Interviewer: Which surface of the target does the binder cover?

Designer: The target is a DUF1579 domain-containing protein, and our 90-residue helical minibinder lies across several of its strands and the adjoining loops, a surface mixing aromatic, aliphatic and charged side chains. Every structure and binding effect here is computed, not measured.

Interviewer: The target's sequence is: MKLSAALGSGLLFVLASAAHAADLTPQQALLSLEGEWSGALEHRDYQSDKWFALPVNRTVKVLEDKTTVLETSRYDDGPKTGIVYIYSLSGFEPNDKTLASASFRKGKPASEDRETVSLAKGATAENWTLYFDSTATDDDRPASIRVTMTYQDNAYTTLKEIDFTDDATENRITRNRSHMKRFKP

The starting binder's sequence is: DEVIEELQRLINQLDNGHMKLPDPEKDPIFDRVPPKFRKKMKKLRKKADEIRDDDDLTSNEKFDKIWGIRYKMLRAMKKEVKKLKKKKKK

Backbone model:
């Protein structure tokens, strides 16, 4: 599936810096997420159009090189599928703008993603918004994908939106969303 | 024509981000559309239902795959409306 990058977009972690200066970087914001998180990922059902939530526990670990991030996500995907573990490794490419990631789930092909990361104006270490932009092709349809990650007060949300660029009449569509709170200090 | 108007309503719902997919087995408009188009929509809905039932997929993976089918349905309906409008001009 060409749009399977949706799982990769939940894997948005890299570098923390002690630089509490006016120049917070996307890398510093992402690394500041090191630690443990609890929350949910929400989707809409195609039969009812209602939102439903999957409980998520997530560990973000900045590895010994201080740039590579290991994310472990534990999803409670209901009684049929059960508990799903997804592991991802991510880091910025040398251009400091592209976040590359690889994700692994038991018994599935590895998933790879590359996203352009930008930081909204006015960011502080305690309150920031990151945009993760990528493109995808699904059965000959180009799409722009944006994940918006908003951090505040030891919590963050994500919103994944799809804009199909081949049809100007189609509105930008919300694909999924999440909310996470830091579980342990 | 009421068929064109009803298909356009379904198109508008998907263009506005609604996730509920057309169901050719339950929505009475599909008794009134050309048979080839109805068959194509039934095939697409069947694929979505098969993805729903695949216990090897996470809910997020199911959503992504069904999202692709949603687009194919949208394209098929847009093409069919164009064909029906052209046929009505004759």
């Amino acid at each position: 599936m060409k749009l399977s990058a949706a799982l990769g977009s939940g894997l948005l972690f890299v570098l923390a810096s002690a630089a509490h200066a006016a120049d917070l970087t996307p890398q510093q914001a992402l690394l500041s997420l090191e630690g443990e998180w609890s929350g949910a990922l929400e989707h809409r059902d195609y039969q009812s159009d209602k939102w439903f939530a999957l409980p998520v526990n997530r560990t973000v670990k900045v590895l010994e090189d201080k740039t590579t991030v290991l994310e472990t996500s534990r999803y409670d995907d209901g009684p049929k599928t059960g508990i799903v573990y997804i592991y991802s490794l991510s880091g910025f490419e040398p251009n400091d703008k592209t976040l590359a990631s690889a994700s692994f789930r038991k018994g599935k092909p590895a998933s790879e993603d590359r996203e352009t990361v930008s930081l909204a104006k006015g960011a502080t270490a305690e309150n920031w918004t990151l945009y993760f932009d990528s493109t995808a092709t699904d059965d000959d349809r180009p799409a722009s994908i944006r994940v918006t990650m908003t951090y505040q007060d030891n919590a963050y949300t994500t919103l994944k939106e799809i804009d199909f660029t081949d049809d100007a009449t189609e509105n930008r569509i919300t694909r999924n969303r999440s909310h996470m709170k830091r579980f342990k200090p | 024509d009421e068929v064109i108007e009803e298909l356009q309503r379904l198109i508008n719902q998907l263009d506005n981000g609604h996730m509920k997919l057309p169901d050719p087995e339950k929505d009475p408009i599909f008794d009134r559309v050309p048979p080839k188009f109805r068959k194509k929509m039934k095939k697409l809905r069947k694929k979505a239902d098969e993805i729903r039932d695949d216990d090897d997929l996470t809910s997020n993976e199911k959503f992504d795959k069904i999202w692709g089918i949603r687009y194919k349905m949208l394209r098929a309906m847009k093409k069919e409306v164009k064909k029906l409008k052209k046929k009505k001009k004759k």

Each candidate makes a swap in the parent, the best design so far, and replaces it only if it comes out ahead. Is Y71R likely to strengthen binding?

Designer: No, it's probably neutral. On the binder's fourth helix, Tyr71 rests against target Arg141 and hydrogen-bonds to Asp166. Arginine instead meets target Phe164 and forms a salt bridge with Glu170, while binder Arg75 pairs with target Asp139. The new positive charge also sits near Arg141, which may cancel those gains. Tyrosine stays.

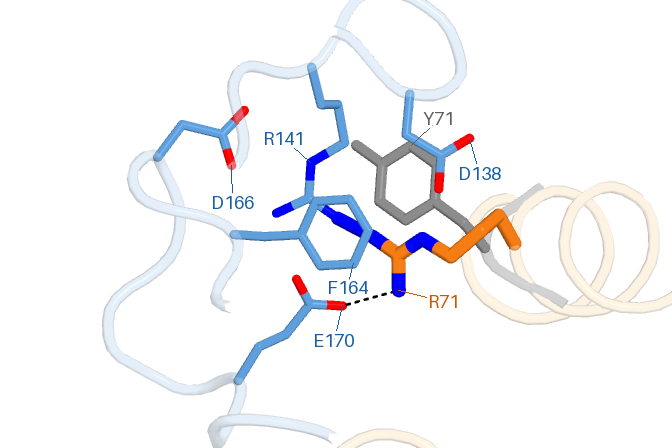
Y71R beside target Arg141, Phe164, Asp166 and Glu170, with the old side chain gray, the new one orange and target residues blue. Each close-up shows one of several predicted models, with close polar atoms joined by dashes; a bond that most other predictions lack is treated as absent in the text.

Interviewer: What consequence does R52K have for binding?

Designer: Essentially none is predicted. Binder Arg52, on the third helix, lies against target Tyr46. Lysine keeps that contact, reaches target Gln47 and makes a salt bridge with Asp45. One long, positive side chain seems to serve about as well as the other, so the parent stands.

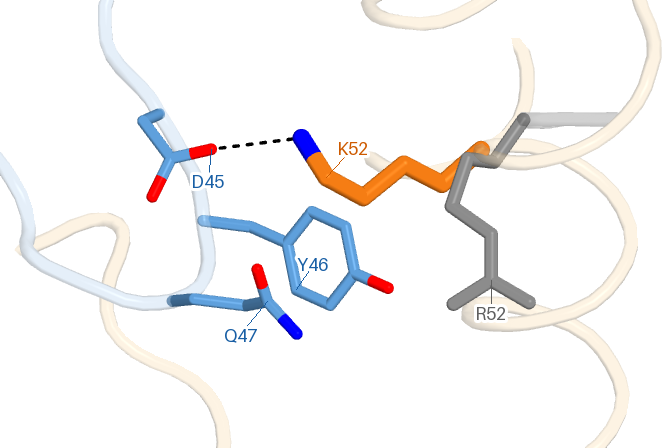
R52K with target Asp45, Tyr46 and Gln47.

Interviewer: Is binding impaired by D64I?

Designer: Yes, it's predicted to be. Asp64, on the binder's fourth helix, forms a salt bridge with target Arg175, which isoleucine cannot do. That loss is a plausible cause, but this candidate's placement on the target is too uncertain to describe its contacts.

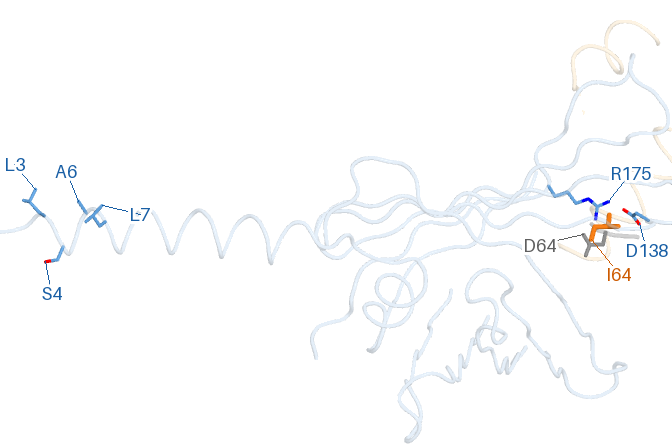
D64I with target Leu3, Leu7, Asp138 and Arg175.

Interviewer: Is D49T likely to tighten binding?

Designer: No, it probably weakens it. The binder's Asp49, on the third helix, hydrogen-bonds to target Tyr46. Threonine's neutral hydroxyl has less reach and may be a poor substitute for the carboxylate, though no reliable arrangement of the complex emerges to confirm that.

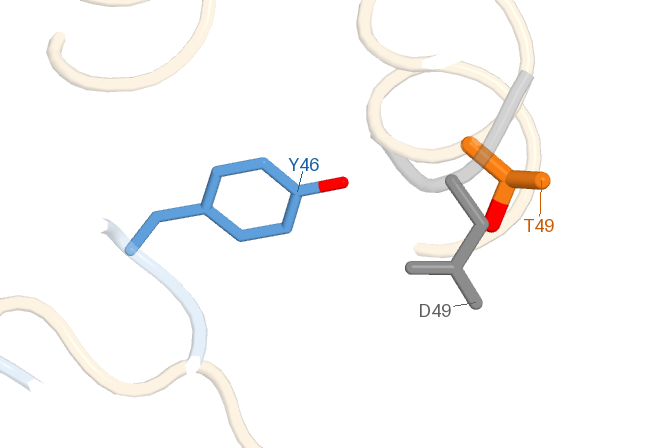
D49T with target Tyr46.

Interviewer: What does W67F do to binding?

Designer: Predicted binding becomes stronger. On the binder's fourth helix, Trp67 sits against target Phe164, Ile173 and Arg175. Phenylalanine holds on to the hydrophobic partners, Phe164 and Ile173, and drops Arg175 in this model. The smaller ring may fit the patch more comfortably, although no new contact explains the gain. This candidate becomes the parent.

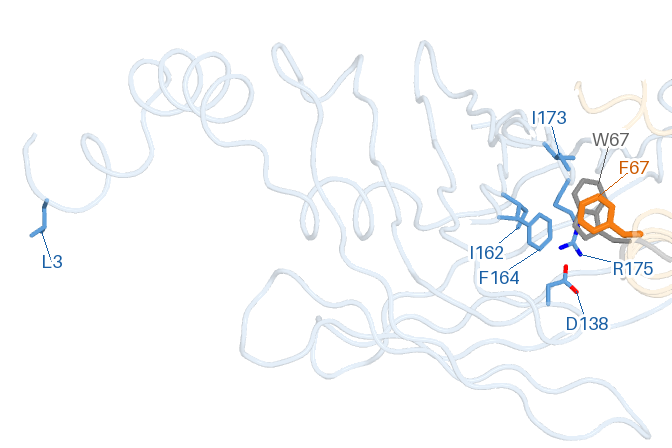
W67F with target Ile162, Phe164, Ile173 and Arg175.

Interviewer: Does D49L impair binding?

Designer: Yes, severely, in the prediction. Leucine cannot make aspartate's hydrogen bond to target Tyr46 and only grazes that residue. Binder Arg45 and Ala48 also come away from Tyr46, and binder Asp15 loses a hydrogen bond to target Thr169. I infer that the aspartate helps seat the third helix against the tyrosine.

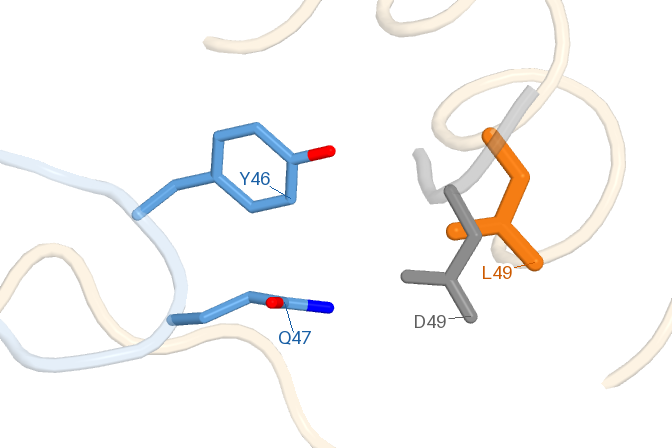
D49L with target Tyr46 and Gln47.

Interviewer: Is E61D likely to strengthen binding?

Designer: Yes, likely. Glu61, early in the binder's fourth helix, forms a salt bridge with target Arg105, and aspartate preserves it with a side chain one carbon shorter. Binder Thr58 gains a hydrogen bond to the same arginine, and binder Lys20 settles against target Gln47. The shorter acid may hold Arg105 in a more useful position. E61D joins W67F in the parent.

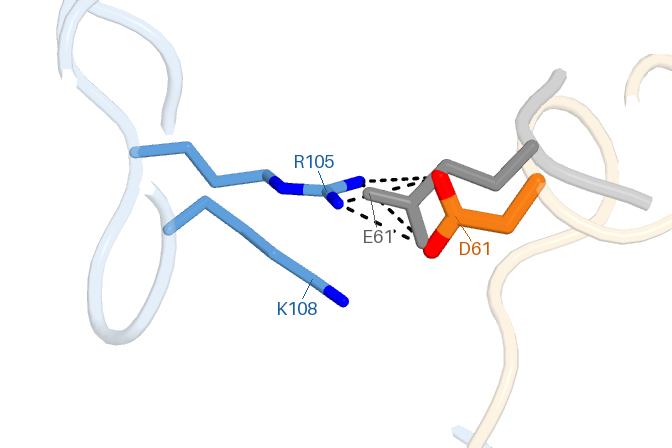
E61D with target Arg105 and Lys108.

Interviewer: What effect does K87M have on binding?

Designer: Modelled binding is about unchanged. Position 87 lies toward the far end of the binder's fourth helix, where neither lysine nor methionine makes lasting contact with the target. That probably explains the indifference, and the swap isn't kept.

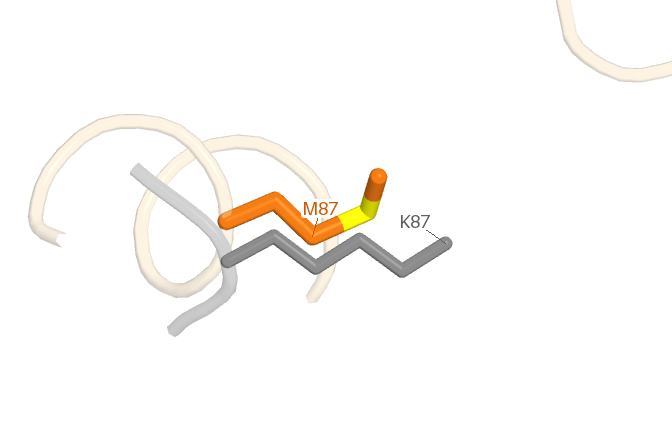
K87M, with no target residue near enough to be drawn.

Interviewer: Is binding impaired by K20I?

Designer: Yes, a large loss is predicted. Lys20, in a binder loop, leans on target Gln47. Isoleucine meets the target's Ser48 and Asp49 instead, and binder Arg45 loses touch with target Tyr46. A branched hydrophobic residue may suit these polar neighbors poorly and disturb the fit nearby.

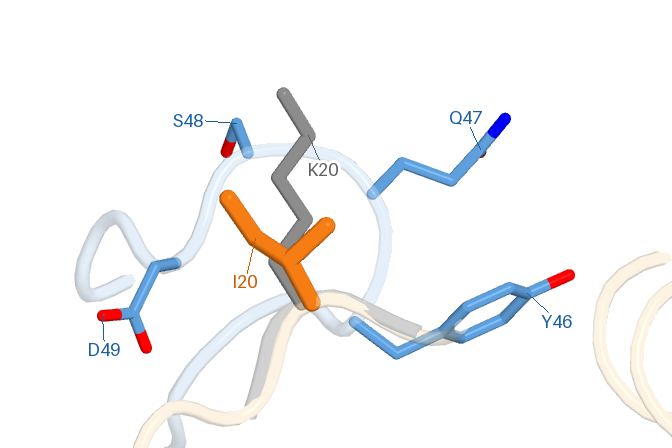
K20I with target Tyr46, Gln47, Ser48 and Asp49.

Interviewer: Would you expect S59H to strengthen binding?

Designer: No, it probably weakens it. Ser59, at the start of the binder's fourth helix, touches target Phe52 and Leu54 and hydrogen-bonds to Asp77 through both backbone and side chain. Histidine retains all of that and, along with binder Thr58, presses against Asp77. Farther away, however, binder Asp15, Lys20 and Arg45 lose their respective contacts with target Thr169, Gln47 and Tyr46. The bulkier ring may be nudging the whole binder out of place.

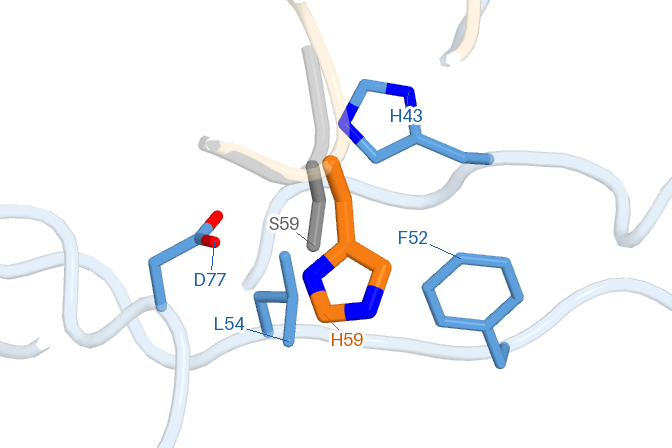
S59H with target His43, Phe52, Leu54 and Asp77.

Interviewer: What consequence does D49L have now that the parent carries E61D?

Designer: Predicted binding again becomes much weaker. The hydrogen bond to target Tyr46 disappears, and leucine finds no stable partner. Binder Arg45 and Ala48 leave Tyr46, and binder Lys20 leaves target Gln47. Binder Asn60 and Phe63 pick up contacts with target His43, but these apparently cannot compensate.

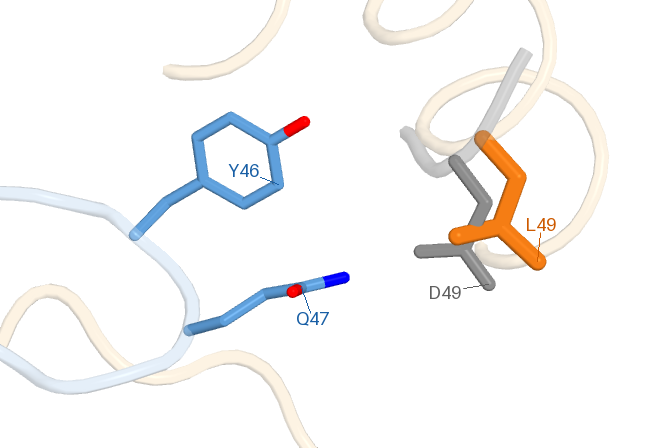
D49L in the parent carrying E61D, with target Tyr46 and Gln47.

Interviewer: Does H18F impair binding?

Designer: Not at all; it's predicted to be enhanced. In the binder's loop, His18 only brushes the target's Arg44 and Asp49, whereas phenylalanine rests against that aspartate. Binder Asn60 gains a hydrogen bond to target His43, and binder Phe63 gains packing with target His43 and Phe52. Contacts with target Thr169, Gln47 and Lys80 slip, so the benefit may come from an overall reseating as much as from the ring itself. H18F is carried forward.

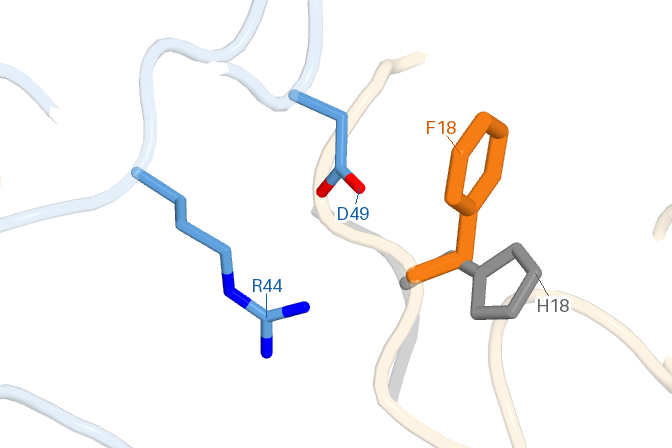
H18F with target Arg44 and Asp49.

Interviewer: Is R70E likely to improve binding?

Designer: No, it probably weakens it greatly. Arg70, on the binder's fourth helix, hardly reaches target Ile173, while glutamate makes a salt bridge with target Arg44. Binder Lys20 and Ala48 gain contacts too, but binder Asp15 leaves target Glu170, and binder Asn16 loses its hydrogen bond to target Asn171. The new pairing may come at the cost of dislodging the first helix.

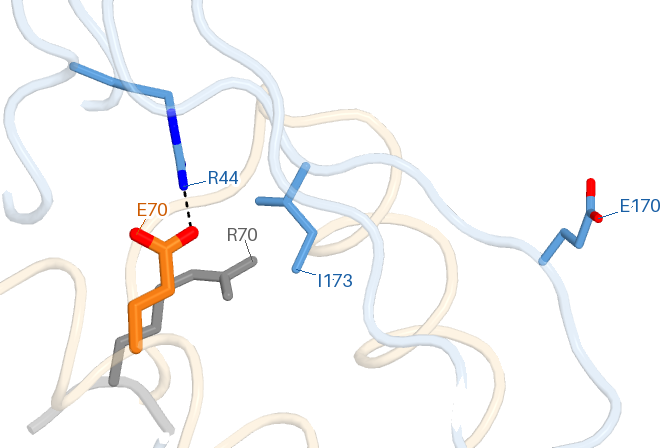
R70E with target Arg44, Glu170 and Ile173.

Interviewer: How does G17Y affect binding?

Designer: Computed binding becomes far weaker. In the parent's loop, Gly17 skims target Arg44 and Ile173. With tyrosine there, the backbone hydrogen-bonds to Arg44, and binder Lys20 and Ala48 gain contacts. Yet binder Phe18 comes off target Asp49, and binder Asp15 off target Glu170. Glycine's small size and backbone freedom may allow a loop shape that tyrosine cannot adopt.

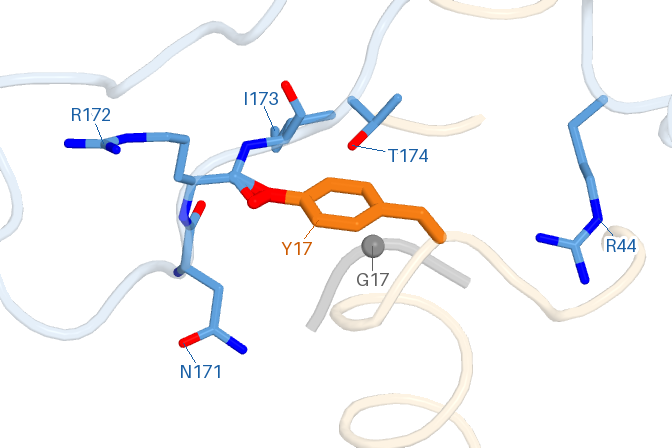
G17Y with target Arg44, Asn171, Arg172, Ile173 and Thr174.

Interviewer: Is binding impaired by R52L?

Designer: Yes, heavily, according to the prediction. Like arginine, leucine lies against target Tyr46, and it also reaches Gln47, while binder Asp55 and Asn60 add contacts elsewhere. The contacts don't explain the drop. Since lysine is tolerated here, I suspect the position needs a positive charge, or at least a long side chain with a polar tip, near target Asp45.

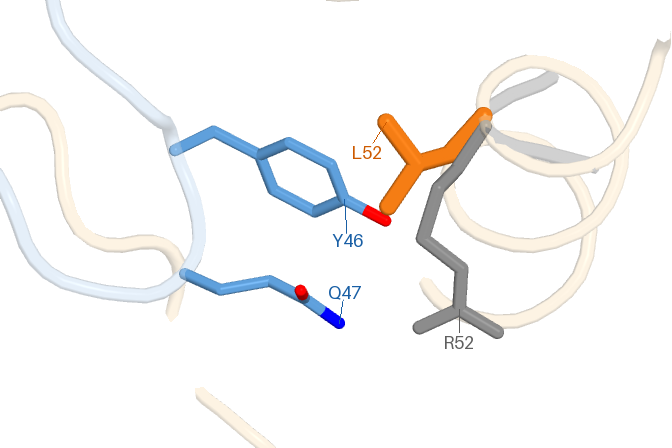
R52L with target Tyr46 and Gln47.

Interviewer: Is M19Y likely to strengthen binding?

Designer: No, it probably weakens it. Met19, in the binder's loop, lies along target Arg44 and makes a backbone hydrogen bond to target Asp49. Tyrosine preserves these and adds a hydrogen bond to the backbone of target Thr174, while binder Ala48 and Phe63 gain contacts. Nothing there accounts for the loss, though flexible methionine may fit with less strain than a rigid ring.

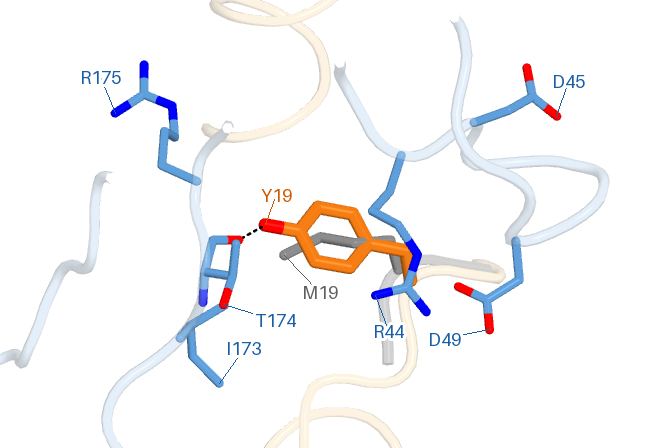
M19Y with target Arg44, Asp49 and Thr174.

Interviewer: Which design comes out best overall?

Designer: The one carrying H18F, E61D and W67F. Its predicted binding is far better than the starting design's, and its interface is modelled with confidence.

Its sequence is: DEVIEELQRLINQLDNGFMKLPDPEKDPIFDRVPPKFRKKMKKLRKKADEIRDDDDLTSNDKFDKIFGIRYKMLRAMKKEVKKLKKKKKK

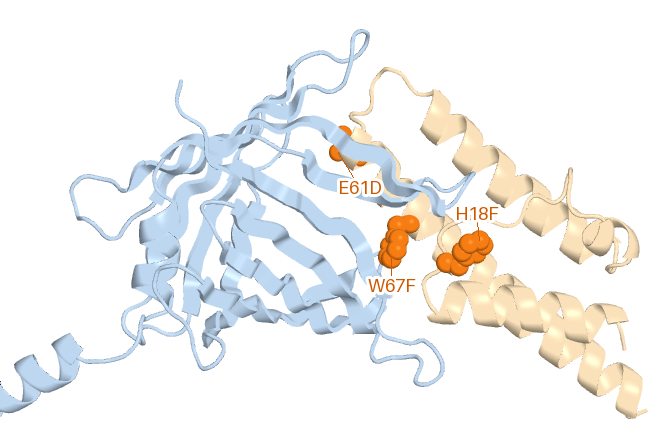
The whole final complex, with the target pale blue, the binder pale orange and the side chains changed by H18F, E61D and W67F as orange spheres.

Interviewer: So what does this target want from a binder?

Designer: The predictions favor surrounding target Tyr46, using binder Leu21, Arg45, Ala48 and Ile66, a hydrogen-bonding aspartate at 49, and arginine or lysine at 52.

Along the binder's fourth helix, they favor a small polar serine at 59 for target Asp77, and aspartates at 61 and 64 for target Arg105 and Arg175. Binder Asn60 and Phe63 cover target His43, and phenylalanine is preferred to tryptophan at 67, against target Phe164 and Ile173. In the binder's loop, the favored run is glycine at 17, phenylalanine at 18, flexible methionine at 19 and lysine at 20.

They argue against hydrophobic replacements for the binder's charged residues at 20, 49, 52 and 64, bulky rings at 17, 19 and 59, and charge reversal at 70. An extra salt bridge or hydrogen bond is not enough on its own: the predictions favor modest changes in size and shape that leave the grip on target Tyr46 intact.